Client: What is the target, and what does the starting design look like?

Consultant: The target is a small CPxCG-related zinc finger protein from Rhodanobacteraceae, possibly a single domain of it: MATDYAPLPDGPVLCDSCSKAGKQVEMQPQDMLPPDALEWAKREDAELQSYRCPACETVNVFRVD

Client: And the binder is this antibody Fv: VH: QVQLVQSGAEVKKPGSSVKVSCKASGGPYELIIISWVRQAPGQGLEWMGWILINTGITNYAQKFQGRVIITADESSNTAYMELNSLKSEDTAVYYCAKQSYKRFTPNTYSFKLTPIIWGQGTMVTVSS VL: DIVLTQTPLSLPVSLGDQASISCRSSQSLLDSNGFTYLHWYLQKPGQSPKLLIYKVSNRFSGVPDRFSGSGSGTDFTLKISRVEAEDLGVYFCSQELDWGILTFGAGTKLELK

In silico complex, binder last:
């Protein structure tokens, strides 16, 4: 079965967009999932964790488990 | 400026159906959500449901479950809202509203809080 | 479904008055990321709604500082410190707790006495 999402990294989740601008910003977990991610998780019977950058609002989604 | 274009006004008899279209524009990596919202004369905005055009995933407000059917044609970025068993209470302006996000990589999405882009509205009048 | 209840539905004012509009949500709009996804829009006659305040209290670009938002959890307020003619129209609260879902209060019509 194809996996669209990488596993949750070990350690802090850092914002790539902020890193390109020379800033180190730790992303924060959130409950909101993009609609396509939510549907993927339901279809695959999988758990996803969403993160949002507090500075630029980029969202990363990772597989839990 | 990106603009949503809706189909024209309709006059319908009670018990009939109406189907309103909403054409959006999109760009690369863009996932498009079209919400349908109606406004009865002198009343507020009432959310009816949404569709993610790219996948066909829908979500309906409980009040409209079973009476509204929202569909899309991804190739033309057009969403449709069909409301069945019309009553005089369904007389309203029907709006589509676009929100979108991008998925650049399997794990990375971009969402900015921006003004929602609205269609011009479609007046639907239900009268006997 | 999240229900937003606005009061009053009609608010007659004189120019220069302070106006206050309430929005109550059937459930908390606070996300685990600490943000509260309650927004305010103004719809002028013949126009689409325009964003005024996002996430409770943040004024959108170009919105005058006479507009302020406050509240938490389920109870929210929009205030206009001195109403001007350009402020007349219908005000809506909205919520965006689930991505892509747009629900709105019934609206408050701000109109001249």
């Amino acid at each position: 079965m194809a996996t669209d999402y990488a596993p949750l990294p070990d350690g802090p989740v850092l914002c790539d967009s902020c890193s390109k601008a020379g800033k180190q910003v730790e992303m924060q977990p959130q409950d909101m999932l993009p609609p396509d991610a939510l549907e993927w998780a339901k279809r695959e019977d999988a758990e996803l964790q969403s993160y949002r950058c507090p500075a630029c609002e980029t969202v990363n989604v990772f597989r839990v488990d | 400026q990106v603009q949503l274009v809706q189909s024209g006004a309709e006059v319908k008899k009670p018990g009939s159906s109406v189907k309103v279209s909403c054409k959006a524009s999109g760009g690369p990596y863009e996932l498009i959500i079209i919400s349908w919202v109606r406004q009865a004369p002198g009343q507020g905005l009432e959310w009816m449901g949404w569709i993610l055009i790219n996948t066909g995933i829908t979500n309906y407000a409980q009040k409209f479950q079973g009476r509204v059917i929202i569909t899309a044609d991804e190739s033309s970025n057009t969403a449709y809202m069909e409301l069945n068993s019309l009553k005089s209470e369904d007389t309203a302006v029907y709006y589509c509203a676009k929100q979108s996000y991008k998925r650049f990589t399997p794990n990375t999405y971009s969402f900015k809080l921006t003004p929602i882009i609205w269609g011009q509205g479609t007046m639907v009048t239900v009268s006997s | 479904d999240i229900v937003l209840t606005q009061t009053p539905l009609s608010l007659p004012v004189s120019l220069g008055d302070q106006a206050s509009i309430s929005c109550r949500s059937s459930q908390s709009l606070l996300d685990s990321n600490g943000f509260t996804y309650l927004h305010w829009y103004l719809q002028k006659p013949g126009q689409s709604p325009k964003l005024l305040i996002y996430k409770v209290s943040n004024r959108f670009s170009g919105v005058p500082d006479r507009f302020s938002g406050s509240g938490s959890g389920t109870d929210f307020t929009l205030k206009i410190s001195r109403v001007e003619a350009e402020d007349l129209g219908v005000y809506f609260c909205s919520q965006e707790l689930d991505w892509g879902i747009l629900t709105f209060g019934a609206g408050t019509k701000l109109e001249l006495k």

Consultant: Residues are numbered sequentially along each chain, without an antibody numbering scheme. Every structure and effect here comes from computational prediction, and none is measured.

In the starting model, CDR-H3 lies along a target strand, with heavy N107 and Y109 making backbone hydrogen bonds to target V61 and V59. Heavy Y101, R103 and Y109 gather around target D36, at the start of a helix. Heavy W50 and L52 and light W99 rest against the neighboring target P35. Elsewhere, light N33 hydrogen bonds to target Q30, and light K55 forms a salt bridge with target E57.

Client: What does heavy L31W do?

Consultant: It is predicted to bind more weakly. This CDR-H1 leucine only grazes target D36, whereas tryptophan lies against it. Heavy I57 and F111 also gain contacts, but heavy L52 leaves target D36, heavy Y101 loses its hydrogen bond to that residue's backbone, and heavy Y109 stops packing against target V59. The bulky ring may unsettle its neighbors. The starting design remains the template, the best design so far and the base for each new variant.

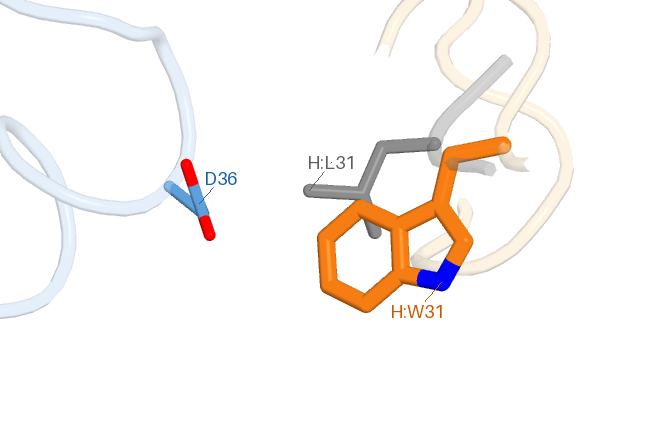
Heavy L31W beside target D36, with the old side chain in gray, the new one in orange and the target in blue. Throughout, dashed lines are the polar contacts of just the one model drawn; the description keeps to bonds found in a majority of the models.

Client: How about heavy T114P?

Consultant: The predicted effect is positive. Neither threonine nor proline has a lasting target contact from this CDR-H3 position, though light F35 now leans on target E57. Proline restricts the backbone and might steady the long loop, but the contacts alone don't explain the gain. This variant becomes the template.

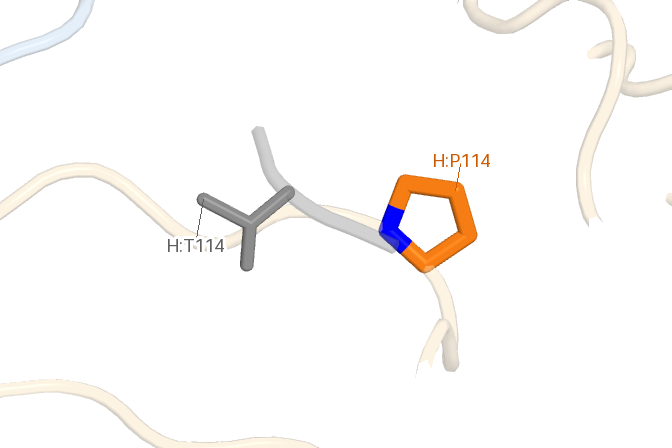
Heavy T114P, with the old binder laid onto the new pose and no target residue near enough to show.

Client: What happens with heavy R103Y/light D98G?

Consultant: That variant is expected to be a much weaker binder. Heavy R103 forms a salt bridge with target D36 and both hydrogen bonds to and packs against target Y5. Tyrosine has no positive charge to offer, and settles against target M1 and A2 instead. Light position 98, in CDR-L3, only brushes target M32 either way. Heavy N107 also loses a hydrogen bond to the backbone of target V61. The missing salt bridge is a plausible cause, although the two edits can't be separated.

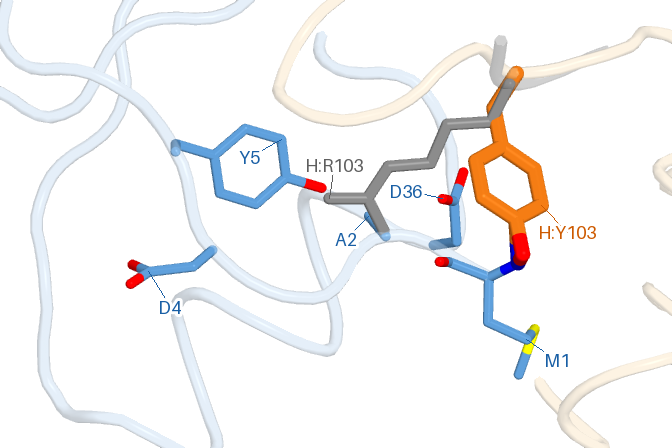
Heavy R103Y with target M1, A2, D4, Y5 and D36.

Client: And heavy L113E?

Consultant: It is predicted to be harmless, with no real gain either. The CDR-H3 leucine has no consistent target contact, and glutamate brings a negative charge near target E57. Light S32 gains a hydrogen bond to target D31, while light F35 slips off target P54. The position seems tolerant, perhaps because the glutamate can turn toward solvent. The template keeps its leucine.

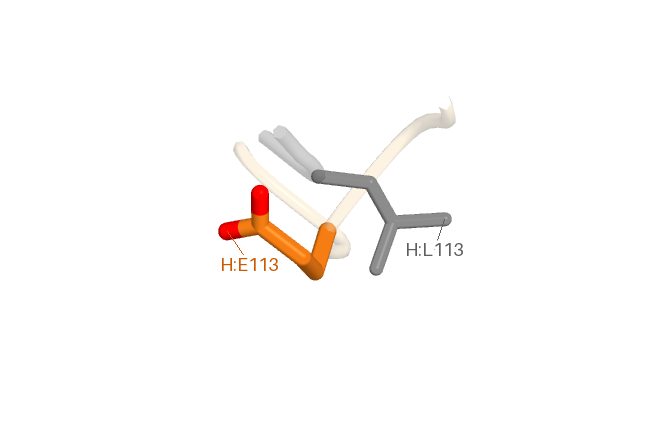
Heavy L113E, with no target residue close enough to draw.

Client: What about heavy I57K/Y109N?

Consultant: It is predicted to bind far worse, and has no reliable placement on the target. In the template, heavy I57 in CDR-H2 rests on target E39. Heavy Y109 hydrogen bonds to target Y5 and D36, packs against P34, D36 and V61, and pairs its backbone with V59. Lysine might seem suited to a nearby glutamate, but asparagine is too short to replace the tyrosine ring and its reach. Either edit could contribute.

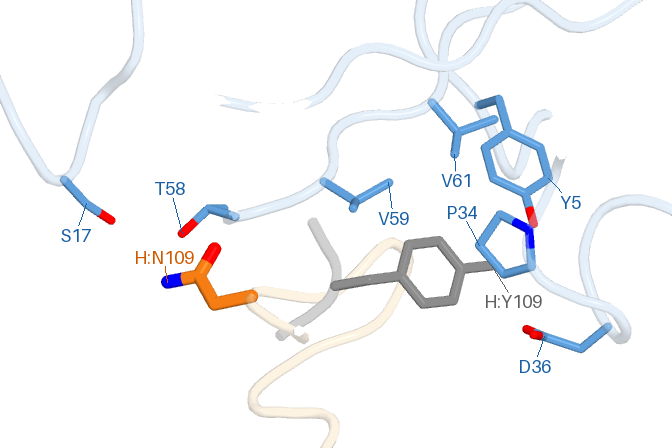
Heavy Y109N, laid onto the earlier design's pose, among target residues including Y5, P34, D36, V59 and V61.

Client: How does heavy Y109R/light Y37V fare?

Consultant: The predicted effect is strongly negative. The variant gives up the heavy Y109 side chain along with the hydrogen bond from light Y37, in CDR-L1, to target R52. Valine has no side-chain group to make that bond. The model finds no trustworthy binding arrangement, so I can't describe new contacts or divide the blame.

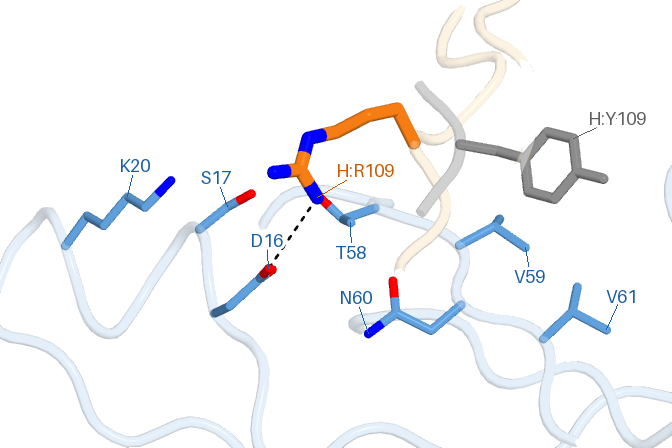
Heavy Y109R with target residues including T58, V59, N60 and V61.

Client: What if the pair is heavy Y109V/light N33R?

Consultant: This is predicted to bind much more weakly, with the docking left uncertain. Valine is hydrophobic, but it is short and lacks the tyrosine's hydroxyl. Light N33, in CDR-L1, hydrogen bonds to target Q30 and lies against target R52, so arginine there could put two positive charges together. Both explanations are plausible, and this variant can't distinguish them.

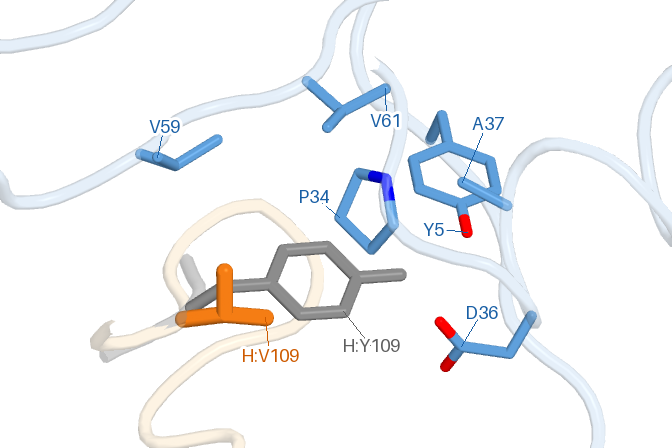
Heavy Y109V with target Y5, P34, D36, A37, V59 and V61.

Client: What do you expect from heavy L31A/light Y37Q?

Consultant: It is predicted to be very harmful. In the current template, heavy L31 sits against target D36 and light Y37 bonds to target R52. Alanine offers less packing surface, and glutamine, though polar, has a different reach from tyrosine. No dependable pose emerges, and the loss can't be assigned to either edit.

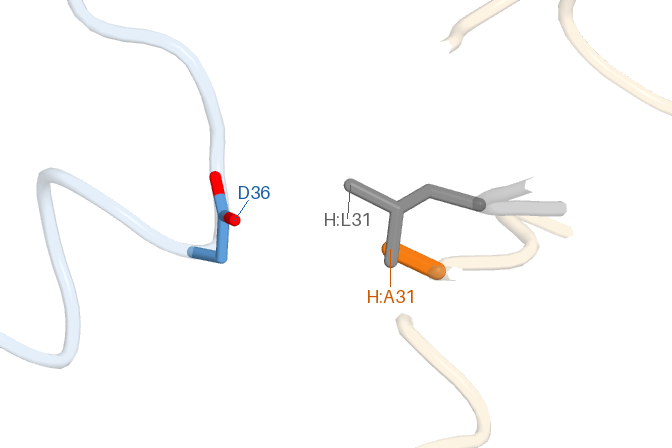
Heavy L31A with target D36.

Client: What does heavy Y109F do by itself?

Consultant: It is expected to be a far weaker binder, without a well-defined pose. Phenylalanine keeps the ring and removes only the hydroxyl, the group that can hydrogen bond to target Y5 and D36. That suggests an aromatic ring is insufficient here. The polar tip probably anchors the loop against the target.

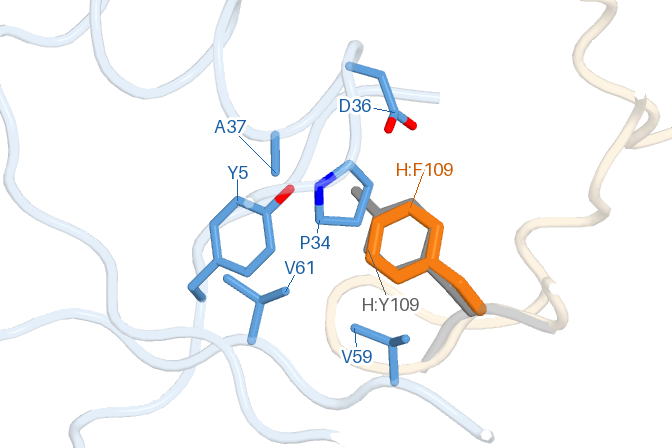
Heavy Y109F with target Y5, P34, D36, A37, V59 and V61.

Client: And heavy Y109R alone?

Consultant: It is predicted to bind much worse, again with no credible placement. Arginine could in principle pair with target D36, but its flexible chain probably can't reproduce a flat ring between target P34 and V61 with a hydroxyl at its end. This edit is therefore enough to account for the earlier result with light Y37V. Heavy Y109 stays in the template.

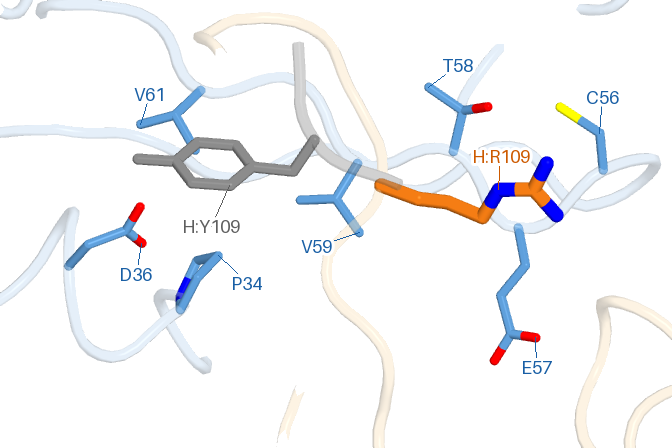
Heavy Y109R with target residues including P34, D36, V59 and V61.

Client: What comes of light F35N/Y37P?

Consultant: The pair is predicted to bind more tightly. In CDR-L1, light F35 lies against target R52, P54 and E57, while the asparagine just skims E57. Proline gives up the bond from light Y37 to target R52 and has no regular target contact. Heavy W50 also loses its packing against target P35. These losses don't explain an improvement. A smaller polar residue may suit this charged patch, or proline may reshape the loop favorably. Both edits enter the template, with neither credited alone.

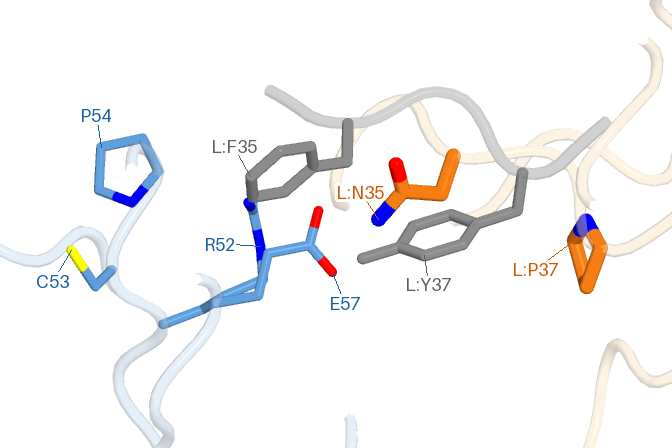
Light F35N/Y37P with target R52, C53, P54 and E57.

Client: What is the outlook for heavy Y101R?

Consultant: The predicted effect is large and negative. This CDR-H3 tyrosine covers target P34, P35 and D36, and hydrogen bonds to both the side chain and backbone of D36. With arginine, the model can't settle on a pose. Aromatic rings pack well against prolines, and a positive charge near the aspartate apparently can't make up for that fit.

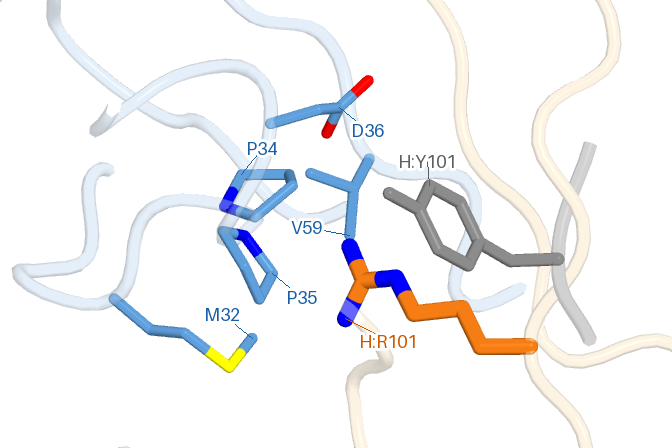
Heavy Y101R with target M32, P34, P35, D36 and V59.

Client: And heavy Q99R?

Consultant: It is predicted to be helpful. Neither residue keeps a contact with the target from this spot at the start of CDR-H3, so the effect is probably indirect. Heavy W50 returns to target P35, heavy F111 gains packing against target M32, and heavy K112 meets target E57. In exchange, heavy L31 and Y101 stop packing against target D36, and Y101 loses its bond to that backbone. Arginine may reposition the loop, or its charge may suit this acidic surface. The edit joins the template.

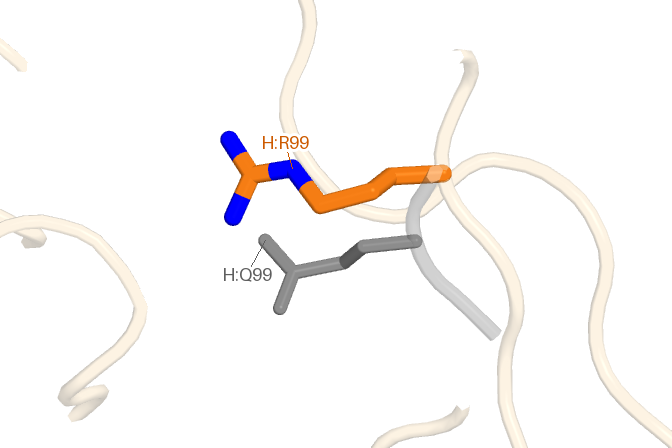
Heavy Q99R, with no target residue within drawing range.

Client: What about heavy R103H/light N33H?

Consultant: That is expected to be a much weaker binder, and its position on the target is unresolved. Heavy R103 bridges to target D36, packs against Y5 and bonds to the backbone of D4. Histidine is shorter and mostly uncharged at neutral pH, so it is unlikely to do all that. The other histidine may disturb light N33's contacts with target Q30 and R52. Their separate effects are unknown.

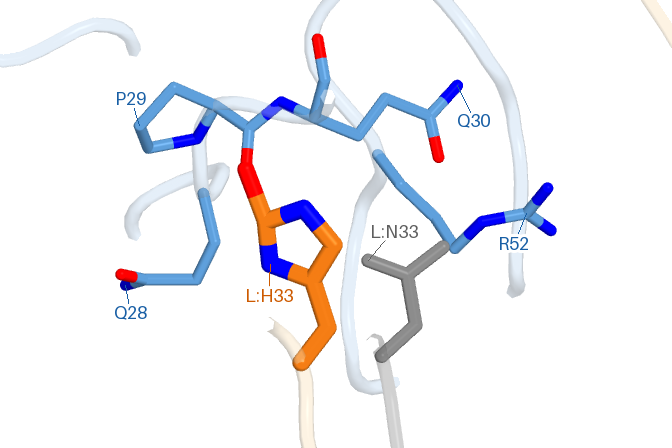
Light N33H with target Q28, P29, Q30 and R52.

Client: How does heavy F111L do?

Consultant: It is predicted to bind far more weakly. Yet leucine touches the same target residues as this CDR-H3 phenylalanine: M32, P34 and V59. Heavy Y109 gains packing against target V59, and light N33 shifts its packing from target R52 to Q30. Those changes don't account for so large a drop. The broader ring may fill the hydrophobic patch more completely, or brace the loop.

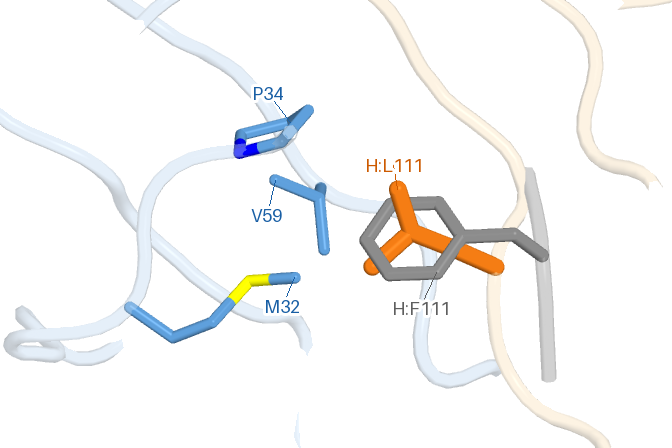
Heavy F111L with target M32, P34 and V59.

Client: And light W99L?

Consultant: It is predicted to be harmful. The CDR-L3 tryptophan lies against target M32 and P35, while leucine holds no lasting contact. Heavy W50 also leaves target P35, heavy K112 leaves E57, and heavy N107 loses a bond to the backbone of V61. Heavy L31 and Y101 recover contacts with target D36, apparently without compensating. The large ring seems necessary to reach this patch, so the template keeps it.

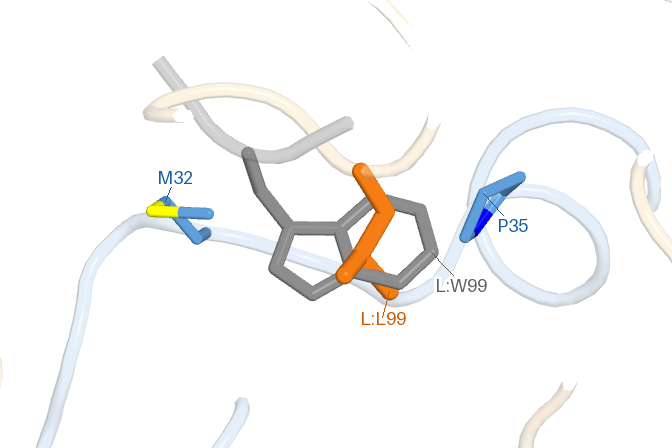
Light W99L with target M32 and P35.

Client: Which design comes out best overall?

Consultant: The one carrying heavy Q99R/T114P and light F35N/Y37P: VH: QVQLVQSGAEVKKPGSSVKVSCKASGGPYELIIISWVRQAPGQGLEWMGWILINTGITNYAQKFQGRVIITADESSNTAYMELNSLKSEDTAVYYCAKRSYKRFTPNTYSFKLPPIIWGQGTMVTVSS VL: DIVLTQTPLSLPVSLGDQASISCRSSQSLLDSNGNTPLHWYLQKPGQSPKLLIYKVSNRFSGVPDRFSGSGSGTDFTLKISRVEAEDLGVYFCSQELDWGILTFGAGTKLELK

It is predicted to bind far better than the starting design, and its interface is modelled with confidence. Of the edited residues, only light N35 has a steady target contact in this model, a hydrogen bond to R52.

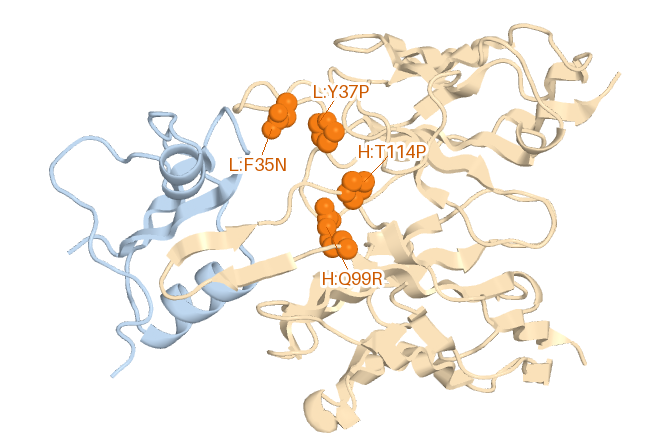
The final complex, with the target in pale blue, the binder in pale orange and side chains that differ from the start as orange spheres.

Client: So what does this target want from a binder?

Consultant: The predictions favor a CDR-H3 that pairs with the target strand from V59 to V61 and surrounds target D36. Heavy 109 needs tyrosine, hydroxyl included, and heavy 101 prefers tyrosine to arginine. Arginine at heavy 103 and asparagine at light 33 look worth keeping, although they change only in paired edits. The hydrophobic patch around target M32, P34, P35 and V59 favors large aromatics at heavy 111 and light 99.

The room for predicted improvement lies around that core, with arginine at heavy 99, proline at heavy 114, and asparagine and proline together at light 35 and 37. The predictions argue against tryptophan at heavy 31, against shrinking the central rings to leucine, and against trading the tyrosines for arginine just because an aspartate is close.